# Fitting a helical minibinder to the ATP synthase epsilon chain

A phenylalanine on a loop is the lone aromatic residue of this binding site on the ATP synthase epsilon chain of *Buchnera aphidicola*. The rest is mostly β-strand, mixing aliphatic side chains with polar and charged ones.

Target sequence: MNNNKVYSLNVVSFEKIIFNDFVKKIQVSGSEGELGIYPGHLQLLSLIKPGPLLILDDHDYQHVIYISGGIIEVQPTVVSILADTAIRGLDLDLNVVLDKKLKLENKISNVDCIDRNDVIQQLSCELAKLRVIEMFKNQYIKKNN

Starting minibinder, 63 residues: SRRIRRKLLRRAGKAIEQSDDPELRRQIEEAAERGDFRLLLRLLVRLFVRYQRRARRRRRRRR

Computed backbone of the complex, before any changes:
């Protein structure tokens, strides 16, 4: 029988559901390293750091979602991600991300920078968005070949 | 885990402000006081799933 082939994944941001479906596996950036979650994974509660959430759904489609941070909980048949911000790869605009990255880089180089740690964290998020954009593009190119 | 606790408590406070359900509010408060953060996360996820189902039903009925 096909027991434990899939589990339910809920990805929610503060006000909305970003993803709610059965999946075969996910990969996400945990605070202590990359997490690959397959059916039957041990129970886990962890922080998420900025990075891609990779999803293989029940129909073998791959999804790439930017997560700025949050919490993941793994249960036997349900995985829940409470995201701070979540943006699908197809909804990210490369020019917007590059513009913000440039502004943040200029801020960090300014001797009058008031809150360097906050700027560094924002830059980390923009770099994570670039990784998501690249992964989304690579998946699209691969499927068309 | 202190960062996980802080993040969950912040989200729970906002959820309580939005909810008019006294039983759900009490469940959230009790989970937070007990430090049962797995239950707290489950309650928050259930709340958001419930809200999205209500929004989908309203759109279908208008069509």
């Amino acid at each position: 029988m096909n027991n434990n082939k899939v589990y339910s994944l809920n990805v929610v941001s503060f006000e909305k559901i970003i993803f709610n479906d059965f999946v075969k596996k996910i990969q996400v950036s945990g605070s202590e390293g990359e997490l690959g979650i397959y059916p039957g994974h041990l129970q886990l509660l962890s922080l998420i750091k900025p990075g891609p959430l990779l999803i293989l759904d029940d129909h073998d489609y791959q999804h790439v979602i930017y997560i700025s941070g949050g919490i993941i909980e793994v249960q036997p048949t349900v995985v829940s991600i409470l995201a701070d911000t979540a943006i699908r790869g197809l909804d990210l605009d490369l020019n917007v991300v590059l513009d913000k990255k440039l502004k943040l880089e200029n801020k960090i180089s300014n001797v009058d920078c008031i809150d360097r740690n906050d700027v560094i964290q924002q830059l980390s998020c923009e770099l994570a968005k670039l990784r998501v954009i690249e992964m989304f593009k690579n998946q699209y190119i691969k499927k068309n070949n | 885990s202190r960062r996980i606790r802080r993040k969950l408590l912040r989200r729970a406070g906002k959820a309580i402000e939005q909810s008019d359900d006294p039983e759900l509010r009490r469940q959230i408060e009790e989970a937070a006081e007990r430090g049962d953060f797995r239950l707290l996360l489950r309650l928050l996820v259930r709340l958001f799933v419930r809200y999205q189902r209500r929004a989908r039903r309203r759109r279908r009925r208008r069509r």

All structures and binding effects described here are computed predictions rather than measurements. The binder meets the target through its first and third helices. Each mutant is built on, and compared with, the working design, meaning the best one so far. Substitutions are always in the binder.

## 1. Lys7Gly, Arg11Lys, Leu41Ser and Arg42Tyr

Together, Lys7Gly, Arg11Lys, Leu41Ser and Arg42Tyr are predicted to be damaging. In the starting design, Lys7 and Arg11 on helix 1 form salt bridges with target Asp84. On helix 3, Leu41 rests against target Ile71 and Glu73, and Arg42 pairs with that glutamate. The mutant cannot be placed reliably on the target, and no single substitution can be blamed.

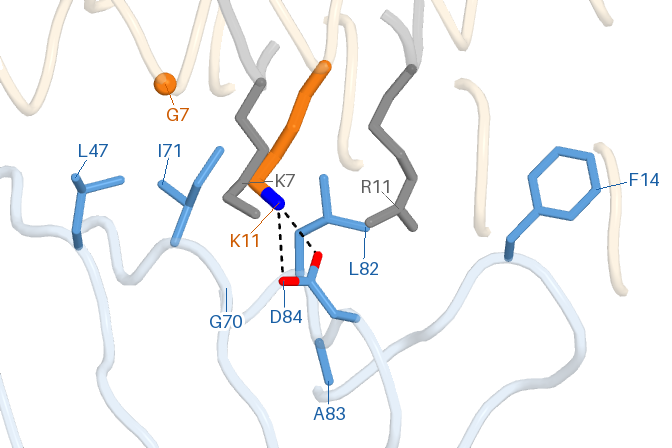
Arg11Lys and Lys7Gly near target Leu47, Ile71 and Asp84, with old side chains in gray, new ones in orange and target residues in blue. Throughout, dashed lines are the polar contacts of just the one model drawn; the discussion ignores those that don't recur across predictions.

## 2. Arg38Leu, Leu41Val, Leu44Phe and Val45Ile

Combining Arg38Leu, Leu41Val, Leu44Phe and Val45Ile on helix 3 gives a poorer predicted binder. The original residues reach from target Leu45 across Ile71 and Glu73 to Asn10. Leucine cannot reproduce the salt bridge from Arg38 to target Glu73, but without a trustworthy pose the cause stays open.

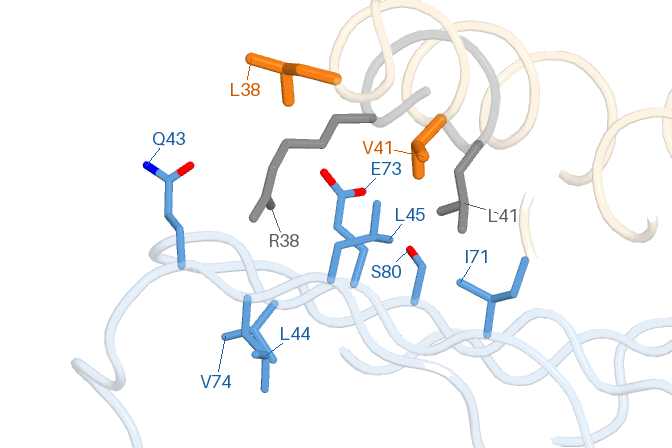
Arg38Leu and Leu41Val, laid onto the earlier design's pose, near target Leu45, Ile71 and Glu73.

## 3. Arg3Leu, Ile4Met, Arg11Asp and Leu44Phe

With Arg3Leu, Ile4Met, Arg11Asp and Leu44Phe, the design is less likely to bind, by the model. Arg3 and Ile4 originally lay the start of helix 1 against target Leu47. Asp11 could repel target Asp84, although the mutant's placement is uncertain and the effects cannot be separated.

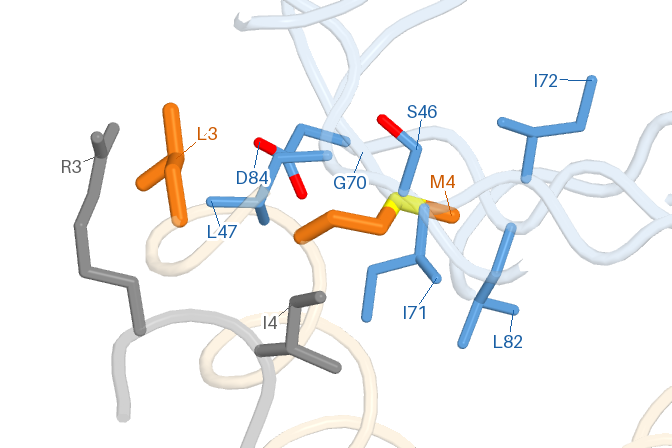
Ile4Met and Arg3Leu, superimposed on the earlier design's pose, near target Ser46, Leu47 and Ile71.

## 4. Arg38Tyr

Arg38Tyr is predicted to be tolerated, and the starting sequence remains the working design. The arginine touches target Leu45 and pairs with target Glu73. The similar outcome hints that its charge is dispensable, but the tyrosine mutant has no dependable pose to confirm this.

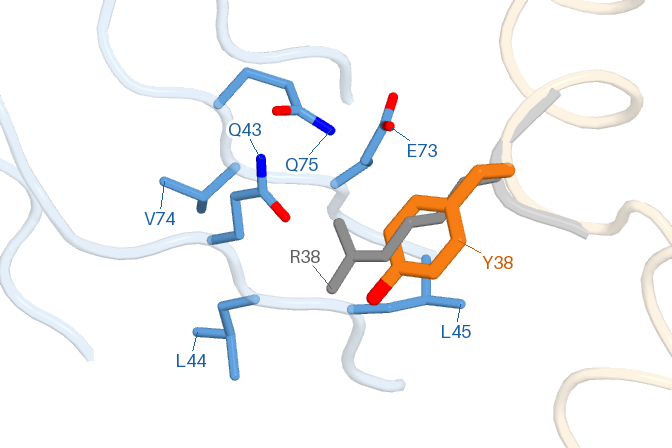
Arg38Tyr beside target Leu45, Glu73 and Gln75.

## 5. Arg11Tyr

Arg11Tyr is predicted to be advantageous and enters the working design. The arginine touches target Leu82, hydrogen-bonds to the Ala83 backbone and pairs with Asp84. Tyrosine lies among target Phe14, Ile71, Leu82 and Asp84, hydrogen-bonding to the backbone of the last two and to the Asp84 side chain. Its ring probably suits this nonpolar patch while its hydroxyl satisfies the polar edge. Elsewhere, binder Phe48 trades target Glu15 for Ser13, and binder Val45 leaves target Asn10.

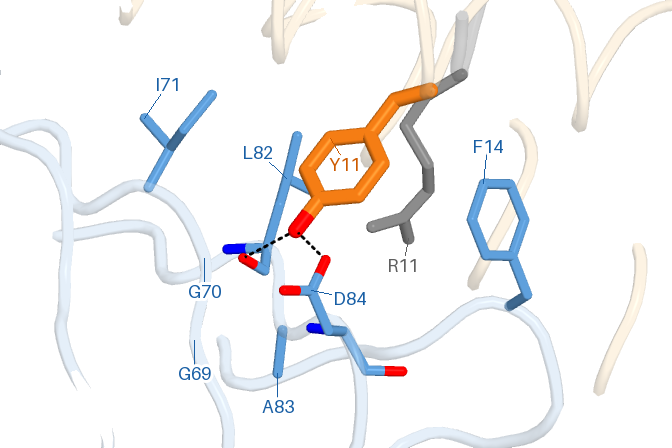
Arg11Tyr among target Phe14, Ile71, Leu82 and Asp84.

## 6. Leu41Tyr

The Leu41Tyr mutant is expected to be a weaker binder. Leucine here contacts target Glu73, whereas tyrosine also reaches target Ile71, Ser80 and Leu82 and hydrogen-bonds to their backbone. However, binder Tyr11 loses its hydrogen bond to the target Leu82 backbone. A second rigid ring may crowd the first, so added contacts need not mean a better fit.

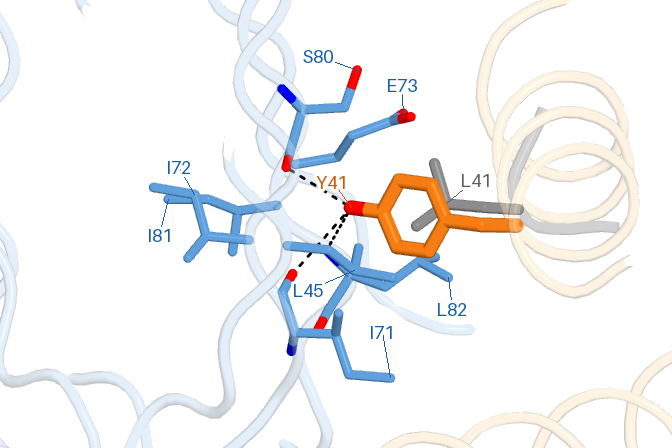
Leu41Tyr with target Ile71, Glu73, Ser80 and Leu82.

## 7. Lys14Arg

Lys14Arg leaves predicted binding about the same and is not kept. Either side chain reaches from helix 1 to target Phe14, suggesting that both long, positive residues serve. The loss of contact between Tyr11 and target Asp84, limited to their packing, has little apparent cost, as does losing the Arg38 salt bridge to target Glu73.

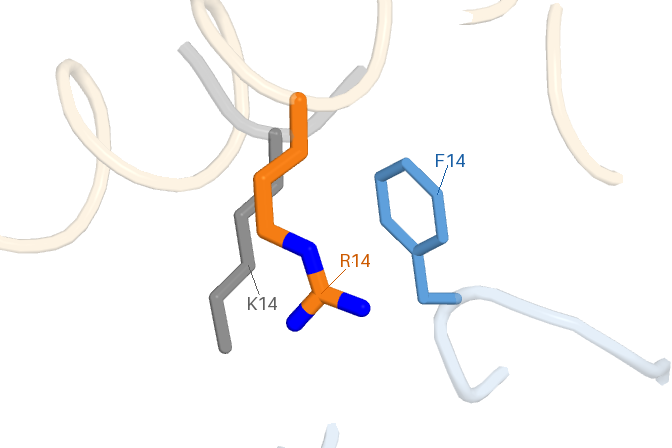
Lys14Arg next to target Phe14.

## 8. Arg42Ser

Arg42Ser is predicted to be tolerated, leaving the working design unchanged. Arginine forms a salt bridge with target Glu73, while serine finds no lasting partner, and binder Arg38 loses its bridge too. These charge pairs seem to contribute little, perhaps because water competes for them.

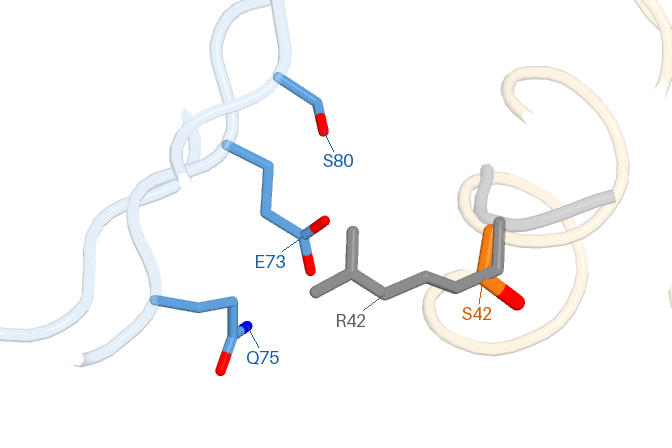
Arg42Ser near target Glu73, Gln75 and Ser80.

## 9. Leu44Trp

Leu44Trp makes a poorer predicted binder. The leucine sits against target Leu82, and with tryptophan the model settles on no reliable arrangement. The indole may be too large for this part of helix 3.

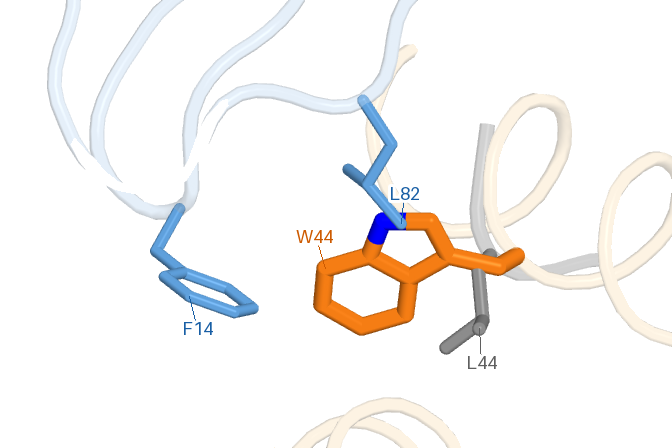
Leu44Trp with target Phe14 and Leu82.

## 10. Gln52Ala

The Gln52Ala mutant is expected to be a stronger binder and becomes the working design. Glutamine, farther along helix 3, touches target Lys16 and Ile17. Alanine keeps both and adds target Glu15, while binder Tyr51 gains target Phe14 and Glu15. A small, helix-favoring residue plausibly lets this stretch approach the target loop more closely.

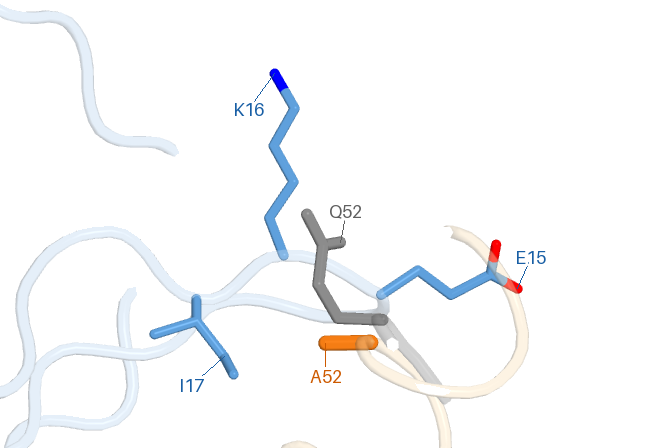
Gln52Ala facing target Glu15, Lys16 and Ile17.

## 11. Lys14Glu

Lys14Glu is predicted to be damaging. Lysine lies against target Phe14, but glutamate only grazes it, and binder Tyr51 loses target Glu15. Since arginine is tolerated here, the likely problem is glutamate's shorter reach, its negative charge near an acidic loop, or both.

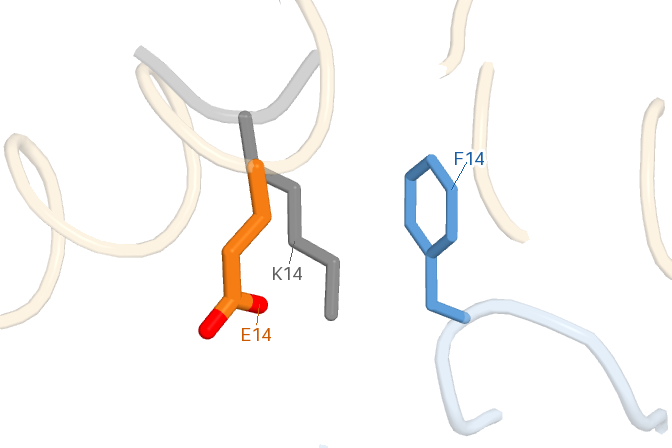
Lys14Glu beside target Phe14.

## 12. Leu44Asn

By the model, the Leu44Asn mutant is less likely to bind. Leucine's contact with target Leu82 becomes marginal with the polar asparagine. Taken with the tryptophan result, this suggests a need for a medium-sized nonpolar side chain.

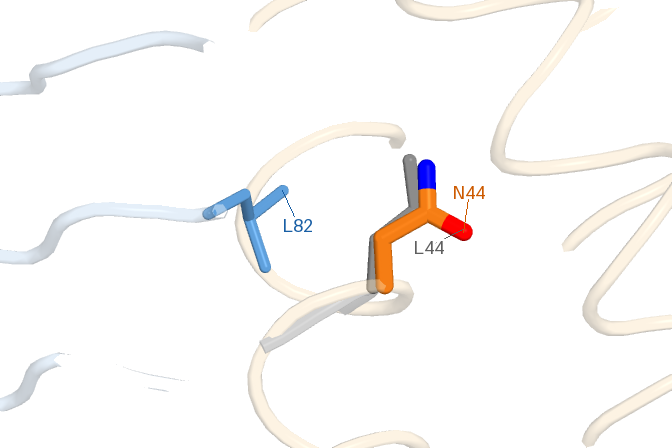
Leu44Asn opposite target Leu82.

## 13. Arg38Lys

Arg38Lys yields a poorer predicted binder. In the working design, arginine only brushes target Gln43, Leu44, Leu45 and Glu73, and lysine makes no consistent contact. Such faint interactions do not explain the result, especially as tyrosine is tolerated here in the starting design.

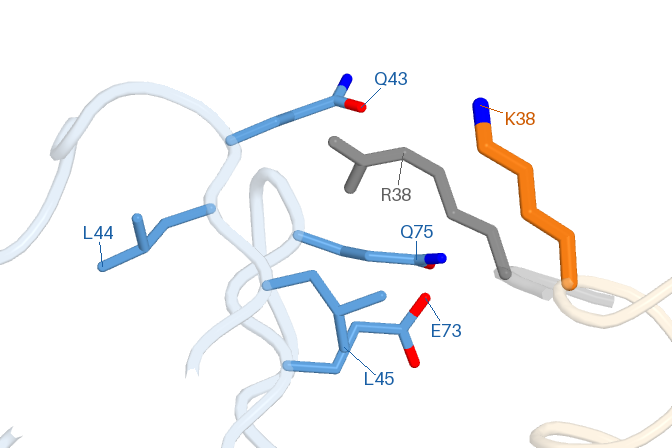
Arg38Lys near target Gln43, Leu44, Leu45 and Glu73.

## 14. Phe48Tyr

Phe48Tyr is predicted to be neutral and is not carried forward. Both rings extend from helix 3 to target Val12, Ser13, Phe14 and Leu82. The hydroxyl apparently fits without adding anything useful.

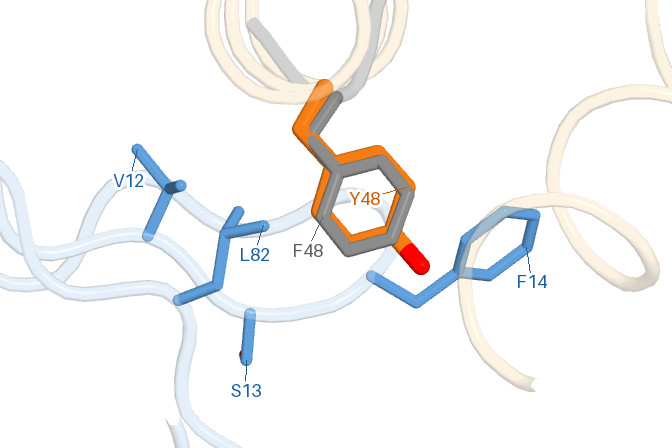
Phe48Tyr among target Val12, Ser13, Phe14 and Leu82.

## 15. Lys7Phe

With Lys7Phe, the design is expected to be a weaker binder. Lysine runs along target Leu47, Gly70 and Ile71 and forms a salt bridge with Asp84. Phenylalanine touches target Gly70, Ile71, Leu82 and Asp84, giving up Leu47 and the charge pair, and binder Tyr11 loses target Ile71. The ring may intrude on the tyrosine's patch, at a cost that a new bridge from binder Arg10 to target Asp84 does not repay.

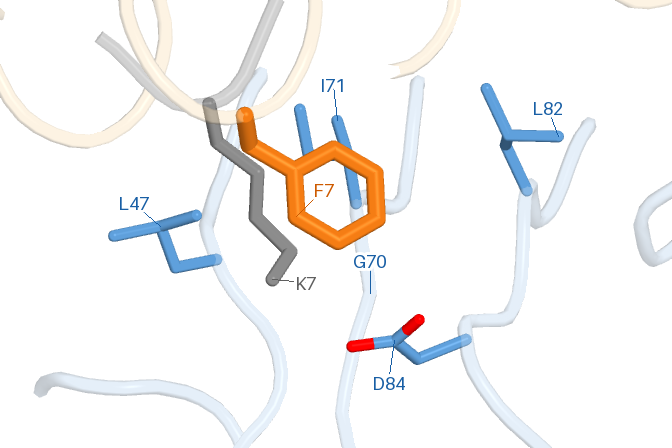
Lys7Phe with target Leu47, Gly70, Ile71, Leu82 and Asp84.

## 16. Leu41Met

Leu41Met gives a better predicted binder and joins the working design. Leucine contacts target Ile71 and Glu73, and methionine adds target Leu45, Ser80, Ile81 and Leu82. Its flexible, unbranched chain probably follows the strand surface better than leucine or tyrosine can. Binder Val45 also gains target Ser80, while binder Ala55 replaces Tyr51 against target Glu15.

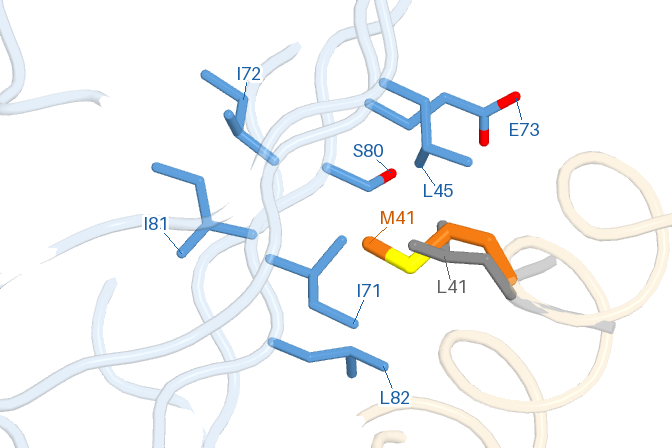
Leu41Met among target Leu45, Ile71, Glu73, Ser80 and Leu82.

## 17. Met41Trp

Met41Trp is predicted to be damaging, so methionine stays. Tryptophan hydrogen-bonds to target Glu73 but gives up target Leu45, Ser80 and Ile81. Binder Leu44 also leaves target Leu82, and binder Ala52 and Ala55 leave target Glu15. As with tyrosine, a bulky ring here seems to disturb other parts of the interface.

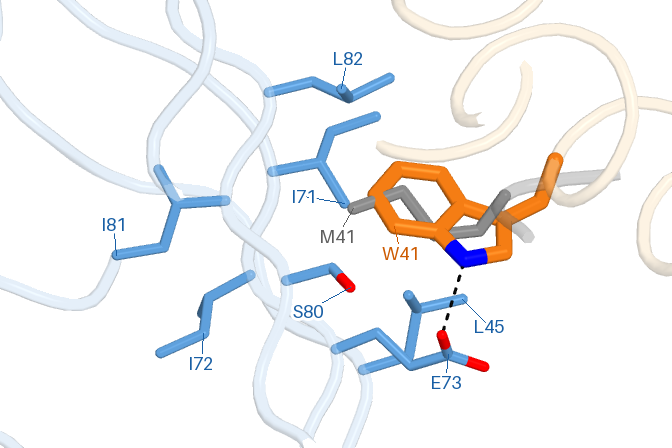
Met41Trp with target Leu45, Ile71, Glu73, Ser80 and Leu82.

## 18. Gln18Lys, Phe37Met, Phe48His and Tyr51Ile

Together, Gln18Lys, Phe37Met, Phe48His and Tyr51Ile are predicted to be advantageous, and all are kept. On helix 1, Lys18 preserves glutamine's contact with target Phe14 and replaces a hydrogen bond to target Glu15 with a salt bridge. On helix 3, Met37 only skims target Leu45, as phenylalanine does. His48 retains target Val12, Phe14 and Leu82 but not Ser13, and position 51 shifts from target Phe14 to Glu15. Binder Leu44 loses its contact with target Leu82. The new charge pair may help, but no substitution is tested alone, so the credit belongs to the set.

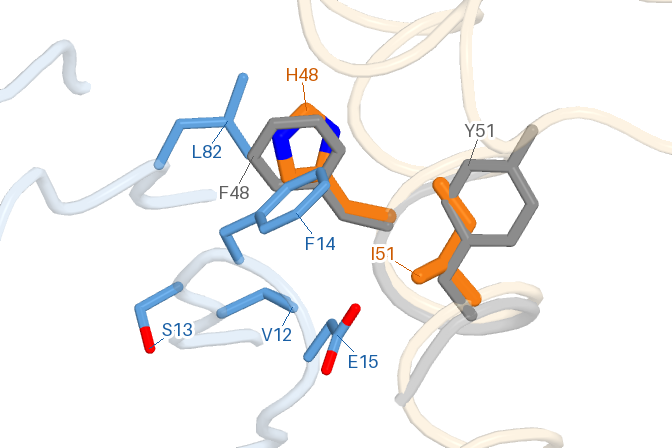
Phe48His and Tyr51Ile near target Val12, Phe14, Glu15 and Leu82.

## The resulting design

The best design overall is mutant 18, a far better predicted binder than the start, with a confidently modelled interface. It carries Arg11Tyr, Gln18Lys, Phe37Met, Leu41Met, Phe48His, Tyr51Ile and Gln52Ala.

Final sequence: SRRIRRKLLRYAGKAIEKSDDPELRRQIEEAAERGDMRLLMRLLVRLHVRIARRARRRRRRRR

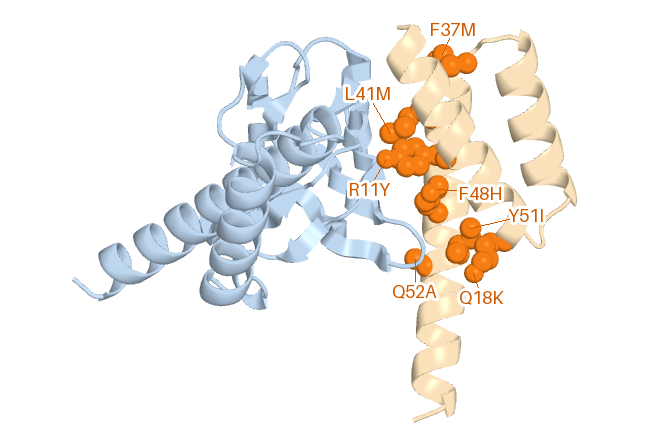
The whole final complex, with the target in pale blue, the binder in pale orange and side chains that differ from the start as orange spheres.

## What this target wants from a binder

The predictions favor covering target Ile71 and Leu82 from both helices. Tyrosine at binder position 11 supplies a ring and a hydrogen bond to target Asp84, while flexible methionine at 41 spreads across the strands. Binder Arg3, Ile4, Leu8 and Val45 extend this footprint, and Lys7 pairs with target Asp84.

Around target Phe14 and Glu15, the predictions favor a long, positive side chain at binder position 14 and a small one at 52. A ring at binder position 48 is present throughout, while histidine there and lysine at 18 are supported only as part of a group. Salt bridges to target Glu73 appear less important, although arginine is preferred to lysine at binder position 38 for unclear reasons.

By the model, the things to avoid in the binder are large aromatics at 41, tryptophan or asparagine at 44, phenylalanine at 7 and glutamate at 14, even where such a substitution offers new contacts of its own.